Interviewer: An arginine on one of the target's helices stands out at this site, among many alanines and other nonpolar residues. The target is a putative quinol monooxygenase from Stappia: MTARPVPAPSPIPVEAPLPYTLVNIFTPTGGTADRLLDVQMQEMARMNEAAAEAGWLGNEVYWASDSSCLVVITRFTDAMAAANWRATPDFAAHLERIAPLIARVDSIPVELIASHSAQRG

The starting binder is this helical miniprotein: HRRFIEFLLRFLELLRDFIRRLREDGASEDEIRRGARVFFQMQDDALAVPAEEDGSDESDDLVELFLENRGGLFTEDQVDEIIDEVLDA

This is the structural model for those sequences.
């Protein structure tokens, strides 16, 4: 019979509220990919404090490996915080700067279903 | 008490301001329409009208277009119709 010690607690608390997560996929207009990234970086620097006060938790920014789109994964404390932030003049100004560089945006709210980690030593 | 309608009216005000600024900057009609679509699509999930929302007190015709799509995401044709109404204002 096994009398082995109980495994250490999970490193991720199951009971913590899950963030509201949006995946934004930006397809740049022709020739604007580098400019879009530059503007995205400048805008995050400009908006960071105000967005954080509104419940923005951060983002992760990726190029597709073929450079076809910029993928931004953004998290908020909840869906209402996300909606409220996006209805601010600061966010509207952000869109004014990036929209001319974007041919299409796909904005996809996602839900964490599972998180798998490699556990081999 | 009408939290969704208040949000919607604020969104429409910001969208109109966004379009006005694009016009002041000399954007073409195609650029304005594309920008408005991006502005809308960046908030698509928040603009879906709750199925139980009662908007009967709202007199804004543009709000009525949103209420016609109760409980669902907007098609591209519906987005274009909303943008057309905003551009006419």
């Amino acid at each position: 019979m096994t009398a082995r010690p109980v495994p250490a607690p999970s490193p991720i608390p199951v009971e913590a509220p899950l963030p509201y997560t949006l995946v934004n996929i930006f397809t740049p207009t022709g020739g604007t990919a580098d400019r879009l990234l530059d503007v995205q970086m400048q805008e995050m620097a400009r908006m960071n404090e105000a967005a954080a006060e509104a419940g923005w938790l951060g983002n992760e920014v990726y190029w597709a490996s073929d450079s076809s789109c910029l993928v931004v994964i953004t998290r908020f404390t909840d869906a209402m915080a996300a909606a409220n932030w996006r209805a601010t003049p600061d966010f509207a100004a952000h869109l004014e700067r990036i929209a001319p560089l974007i041919a299409r945006v796909d904005s996809i709210p996602v839900e964490l279903i599972a998180s798998h980690s490699a556990q081999r030593g | 008490h009408r939290r969704f309608i208040e949000f919607l009216l604020r969104f429409l005000e910001l969208l109109r301001d966004f379009i006005r600024r694009l016009r002041e900057d000399g954007a073409s009609e195609d650029e304005i329409r594309r920008g408005a679509r991006v502005f809308f699509q960046m908030q698509d999930d928040a603009l879906a009208v709750p199925a139980e929302e009662d908007g009967s007190d709202e007199s804004d015709d543009l709000v009525e277009l949103f209420l016609e799509n109760r409980g669902g995401l907007f098609t591209e044709d519906q987005v274009d119709e909303i943008i057309d109404e905003v551009l006419d204002a």

How do they meet?

Designer: That arginine, Arg86, forms a salt bridge with the binder's Asp45. The binder's first helix lies along the target's helices, while its second also reaches the strands, where binder Met42 nestles against the target's Asn24, Phe26, Leu95 and Val105. Every structure and outcome here is computed, and none is measured.

Interviewer: The first round changes the binder's Gln41 to Gly, in helix 2. What happens?

Designer: It is predicted to be very harmful. Gln41 only grazes the target's Val105 and Ser107, yet the variant has no reliable placement. Those light contacts hardly explain it; glycine's flexibility may weaken the helix.

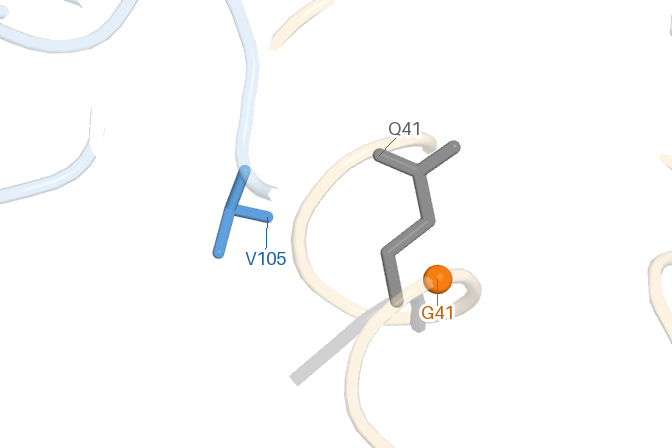
Gln41 to Gly near target Val105, with the variant laid onto the earlier pose, the old side chain gray, the new orange and the target blue. The close-ups each come from a single predicted structure, whose polar contacts are dashed; the text counts only contacts that most of the models share.

Interviewer: What about Arg10 to Gln with Leu14 to Tyr, both in helix 1?

Designer: The pair is predicted to be harmless, with no gain. Gln10 has less contact with the target's Ala87 than arginine does. Tyr14 keeps leucine's contacts with target Ala87, Thr88, Pro89 and Ala92 and adds a hydrogen bond to the Ala87 backbone. The effects might cancel, and neither change is kept.

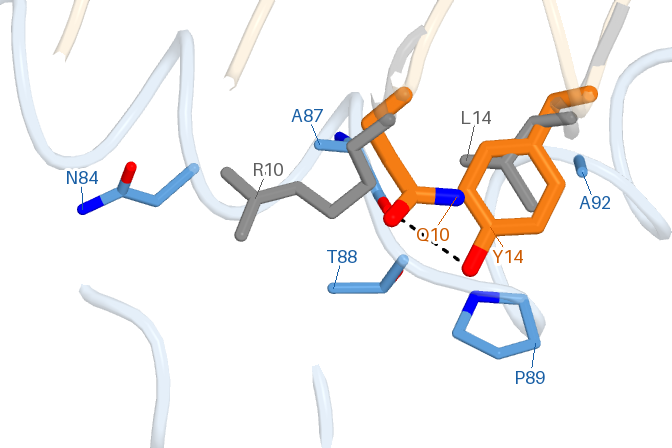
Leu14 to Tyr and Arg10 to Gln beside target Asn84, Ala87 and Pro89.

Interviewer: And Arg21 to Pro, further along that helix?

Designer: That is predicted to be harmful. Arg21 rests against the target's Glu96 and forms a salt bridge with it, whereas the proline variant docks uncertainly. Proline removes the charge and tends to break helices, and either could be responsible.

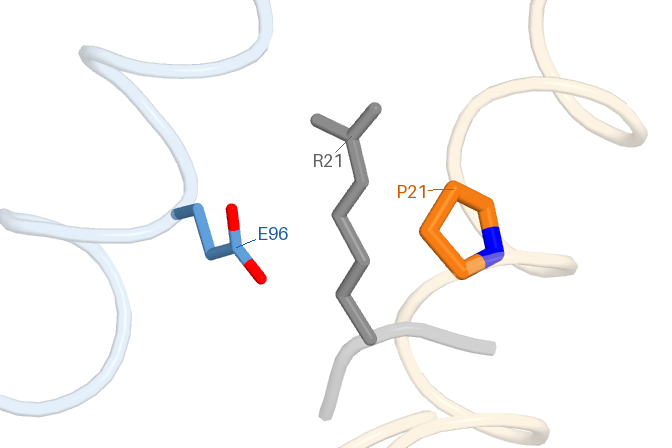
Arg21 to Pro opposite target Glu96.

Interviewer: How does Leu14 to Ile fare alongside Ala46 to Thr?

Designer: Together they are predicted to be harmful. Leu14 covers the target's Ala87 to Ala92 stretch and Ala46 meets its Ala83, but the variant finds no dependable pose. Both new side chains branch next to the backbone, which helices tend to dislike, though I cannot blame either alone.

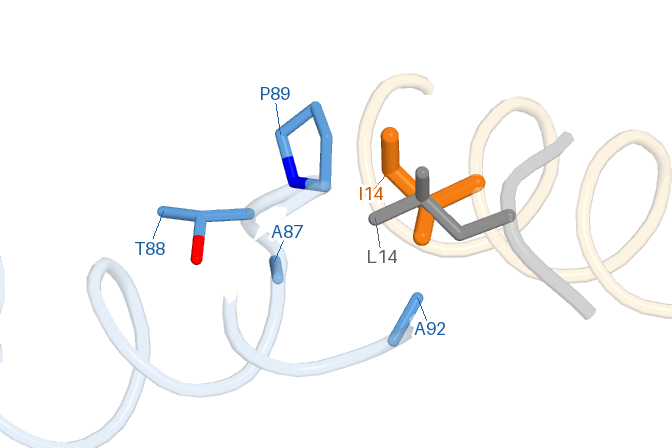
Leu14 to Ile beside target Ala87, Thr88, Pro89 and Ala92.

Interviewer: What does Val38 to Asn do in helix 2?

Designer: The prediction is that it is harmful. Val38 sits against the target's Ala99, Ile102 and Val105, and with asparagine the placement becomes doubtful. A polar amide probably gives up water there without finding good partners.

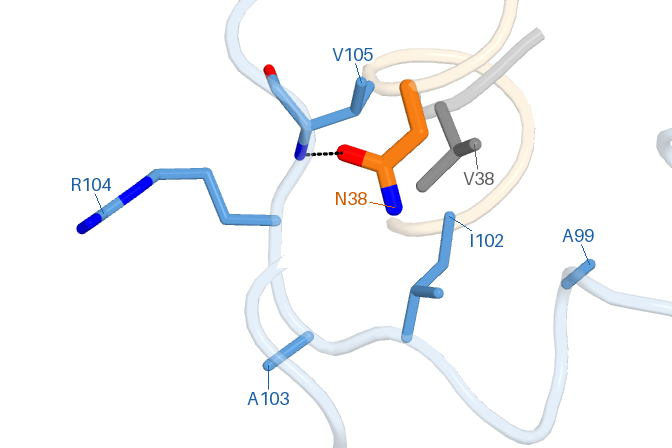
Val38 to Asn near target Ala99, Ile102 and Val105.

Interviewer: One turn earlier, what about Arg34 to Tyr?

Designer: It is predicted to be severely harmful. Arg34 touches the target's Thr29 and Ala103 and hydrogen-bonds to the backbone of its Ile102, in a loop. The variant yields no trustworthy complex. A stiff ring presumably cannot copy arginine's flexible reach toward backbone oxygens.

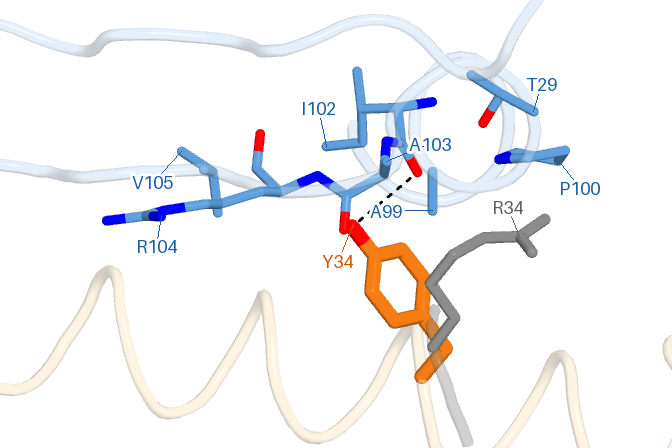
Arg34 to Tyr near target Thr29, Ile102 and Ala103.

Interviewer: Suppose Asp45 goes to Trp.

Designer: That change is predicted to be harmful. Besides its salt bridge to the target's Arg86, Asp45 hydrogen-bonds to target Tyr20 and touches Pro109. Tryptophan leaves the binding mode unresolved, plausibly because a bulky, uncharged ring cannot sustain that polar network.

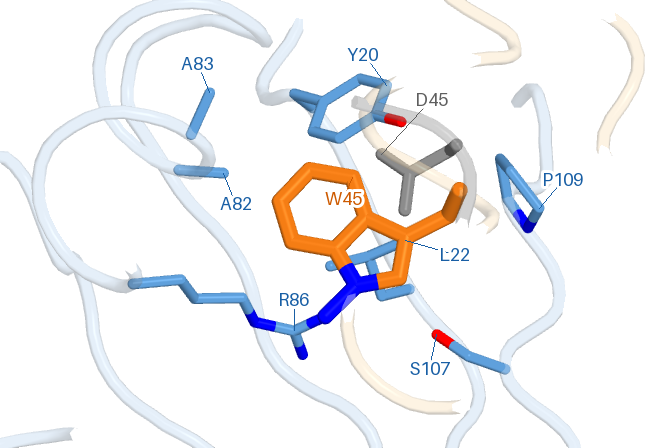
Asp45 to Trp among target Tyr20, Arg86 and Pro109.

Interviewer: Back in helix 1, how does Phe18 to Ile turn out?

Designer: Harmful, according to the prediction. Phe18 lies against the target's Leu95 and Glu96, and the isoleucine variant has no convincing pose. Both side chains are hydrophobic, so isoleucine's branched shape may fit this helical position poorly. That does not establish a need for the ring.

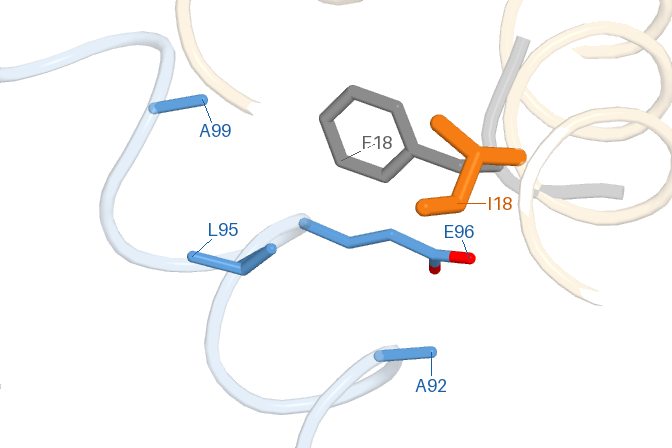
Phe18 to Ile beside target Leu95 and Glu96.

Interviewer: And Asp45 to Tyr?

Designer: This is also predicted to be harmful, again without a reliable pose. Tyrosine can hydrogen-bond but, like tryptophan, is large and uncharged. Both results suggest that a compact acid suits the space by the target's Tyr20 and Arg86. The starting design remains the current lead.

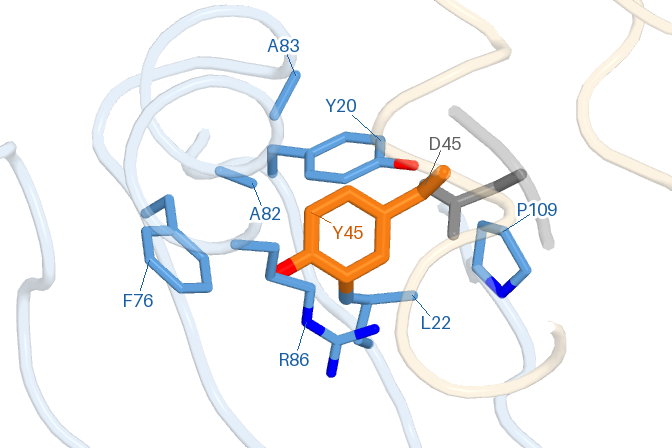
Asp45 to Tyr among target Tyr20, Leu22 and Arg86.

Interviewer: What comes of Gln43 to His, in helix 2?

Designer: It is predicted to be helpful and becomes the current lead. Gln43 simply leans on the target's Arg86. Histidine keeps that contact, hydrogen-bonds to the Arg86 backbone and reaches target Phe91, so a ring with polar nitrogens seems to suit this mixed surface. Binder Arg10 and Gln41 also gain hydrogen bonds, to the target backbone at Ala87 and Val105 respectively.

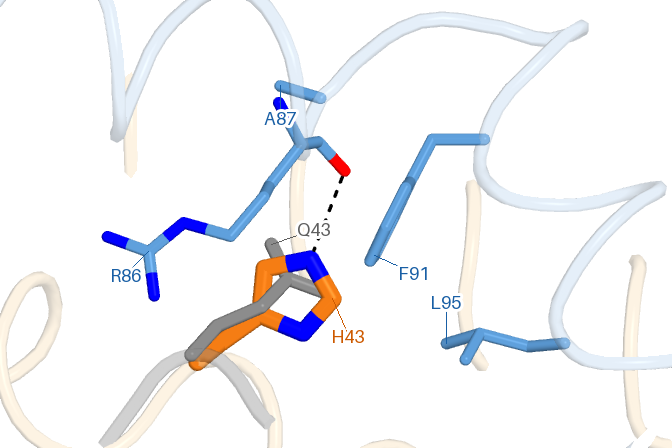
Gln43 to His beside target Arg86 and Phe91.

Interviewer: On that background, what about Phe7 to Tyr with Phe18 to Ala?

Designer: These are predicted to be harmless but no better, so neither is kept. Tyr7 retains the contacts with target Ala83 and Ala87, while Ala18 keeps Glu96 and loses Leu95. Binder Val38 and Phe39 pick up target Leu95 and Glu96 respectively, perhaps offsetting contacts shed by binder Arg21, His43 and Ala46. In this pairing, at least, the ring at position 18 is dispensable.

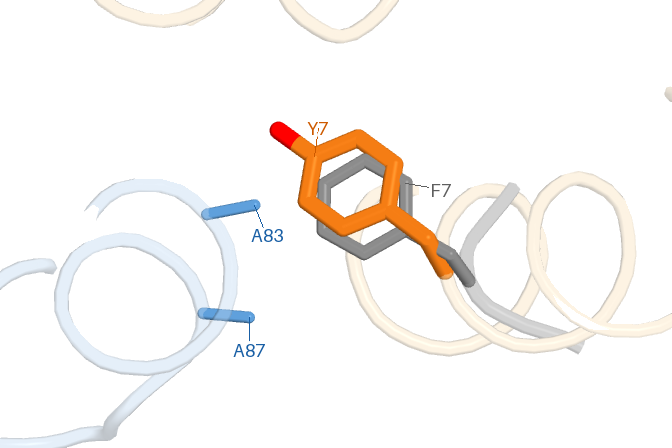
Phe7 to Tyr beside target Ala83 and Ala87.

Interviewer: How about Leu14 to Phe?

Designer: Phenylalanine is predicted to be harmful here. In the current lead Leu14 rests on the target's Ala87, but Phe14 meets Thr88 and Pro89 instead. Binder Arg10 trades its hydrogen bond to the Ala87 backbone for one to target Asn84. Losing hold of Ala87 may be the cost, since the tolerated tyrosine variant keeps that contact.

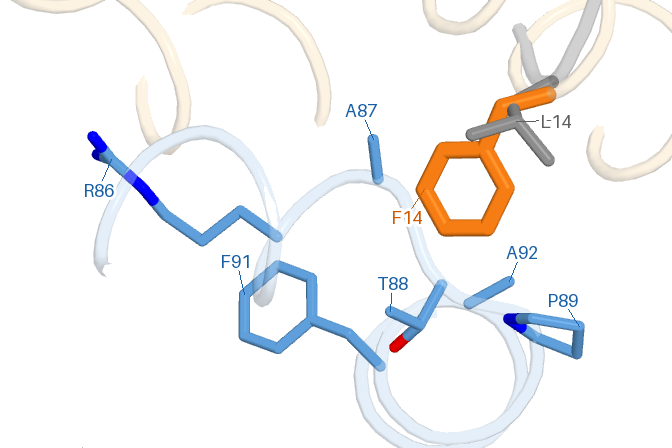
Leu14 to Phe near target Ala87, Thr88 and Pro89.

Interviewer: What does the round with Val38 to Arg show?

Designer: It is predicted to be strongly harmful, and the binder cannot be placed with confidence. Valine's neighbors on the target, Ala99, Ile102 and Val105, are all nonpolar. As with asparagine, polarity probably suits them badly, and arginine adds bulk and charge.

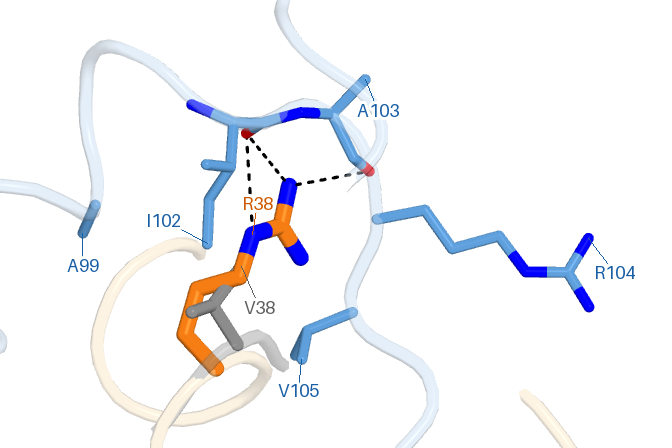
Val38 to Arg near target Ala99, Ile102 and Val105.

Interviewer: And Arg3 to Met, at the start of helix 1?

Designer: That is predicted to be neutral and is not kept. Neither side chain touches the target consistently. Binder Phe7 loses target Ala87 and binder Ala46 loses Ala83, at little apparent cost.

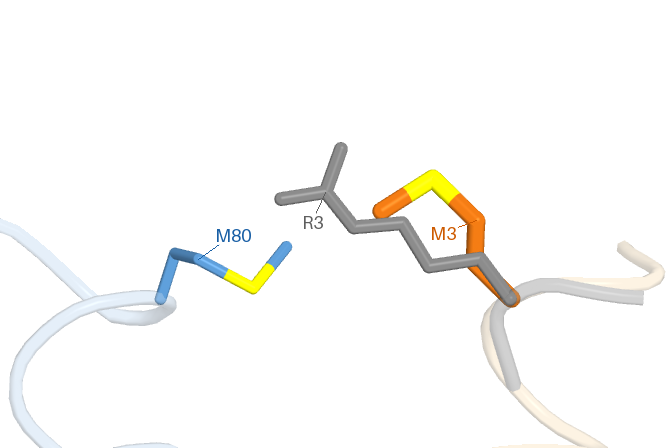
Arg3 to Met, shown with target Met80.

Interviewer: What happens with Gly35 to Gln, in helix 2?

Designer: The change is predicted to be helpful and joins His43 in the current lead. Glycine just brushes the target's Ala99, whereas glutamine lies against both Ala99 and Pro100. Binder Arg34 also gains a hydrogen bond to the Ala99 backbone. Glutamine probably fills a gap and may steady the helix too.

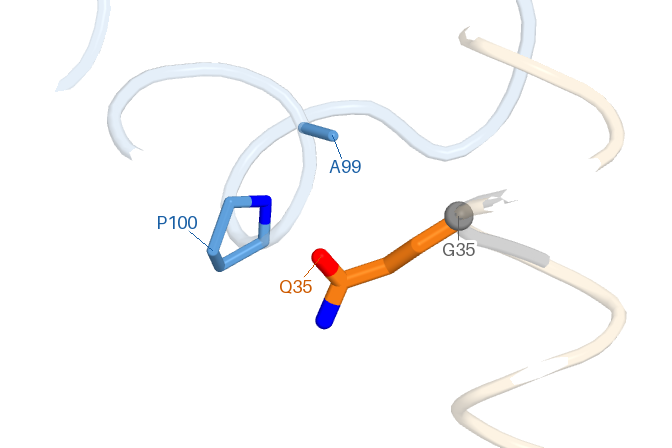
Gly35 to Gln beside target Ala99 and Pro100.

Interviewer: How about Pro50 to Val in helix 2, with Phe66 to Gln in helix 3?

Designer: The combination is predicted to be helpful, and both enter the current lead. Pro50 has no lasting contact, but Val50 meets the target's Met80. Position 66 makes no steady contact either way. Binder Val49 gains target Tyr20 and Ala79, and Asp45 gains target Leu22, while Arg10's side chain lies less closely against target Ala87. Removing proline may let this end of helix 2 settle onto the target, but the two changes cannot be credited separately.

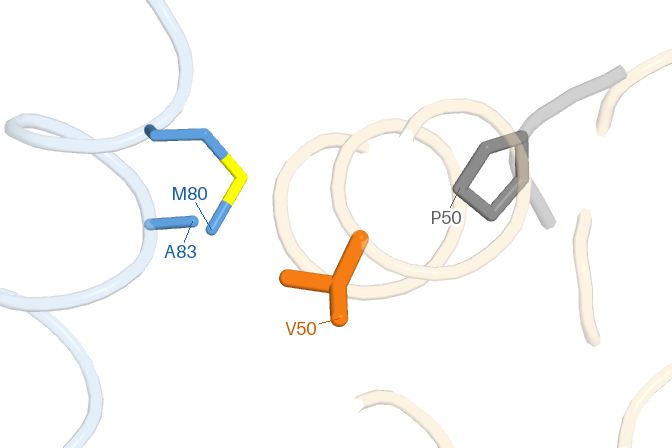
Pro50 to Val near target Met80 and Ala83, with the old binder laid onto the new pose.

Interviewer: Next door, what about Val49 to Ile?

Designer: It is predicted to be harmless, without benefit, so valine stays. Both touch the target's Tyr20, Ala79 and Met80, and isoleucine also reaches Ala83. The patch apparently has room for the extra carbon without needing it.

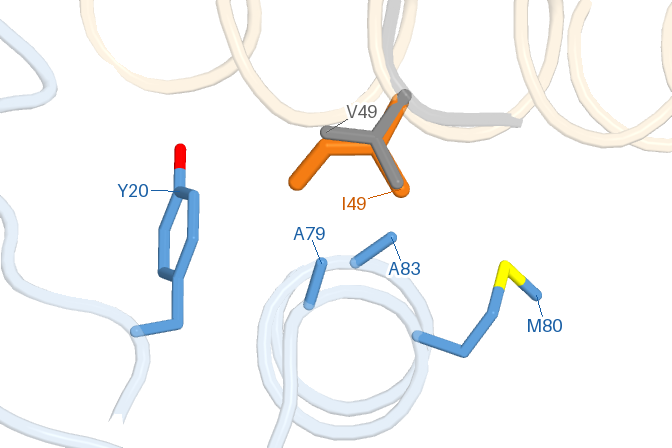
Val49 to Ile among target Tyr20, Ala79, Met80 and Ala83.

Interviewer: And Leu14 to Gly together with Gln35 to Asn?

Designer: That pair is predicted to be harmful and is dropped. Gly14 gives up leucine's contact with the target's Ala87. The shorter Asn35 keeps target Ala99 but misses Pro100, and binder Arg34 loses its hydrogen bond to the Ala99 backbone. Lost reach at either position could explain the result.

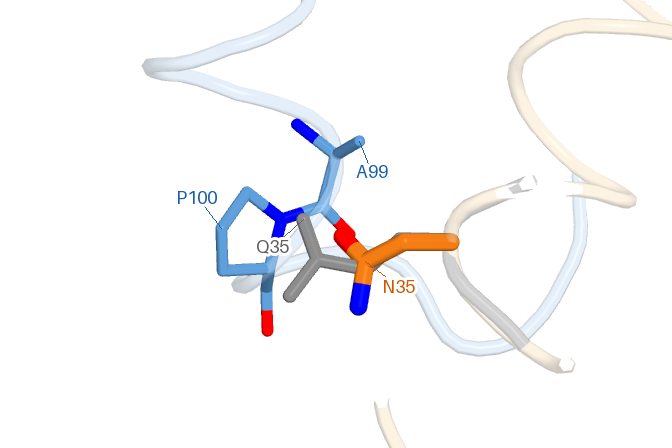
Gln35 to Asn beside target Ala99 and Pro100.

Interviewer: Which design comes out best overall?

Designer: The one carrying Gln43 to His, Gly35 to Gln, Pro50 to Val and Phe66 to Gln. It is predicted to be far better than the start, with a confidently modelled interface. Its sequence is: HRRFIEFLLRFLELLRDFIRRLREDGASEDEIRRQARVFFQMHDDALAVVAEEDGSDESDDLVELQLENRGGLFTEDQVDEIIDEVLDA

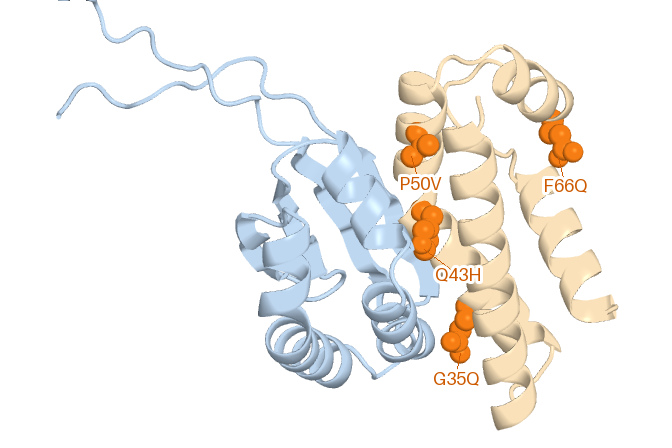
The whole final complex, with the target pale blue, the binder pale orange and side chains that differ from the start as orange spheres.

Interviewer: So what does this target want from a binder?

Designer: The predictions favor an intact helix 2 carrying most of the interface. They favor a small hydrophobic residue at binder position 38, against the target's Ala99 and Ile102, and nonpolar residues at 49 and 50, near its Met80. Binder Met42 fills the central hydrophobic patch, though no round varies it.

Around the target's Arg86, they favor aspartate at binder position 45 and histidine at 43. Exposed target backbone suits long polar side chains, with binder Arg34 bonding to Ala99, Pro100 and Ile102, and binder Gln41 to Val105. Glutamine at 35 covers the target's Ala99 and Pro100. On helix 1, the predictions favor leucine at 14 against target Ala87 and arginine at 21 opposite target Glu96, while positions 7 and 18 tolerate at least one paired substitution.

They weigh against polar or charged residues at binder position 38, aromatic rings at 34 and 45, phenylalanine at 14, isoleucine at 18, and helix breakers such as proline at 21 or glycine at 41.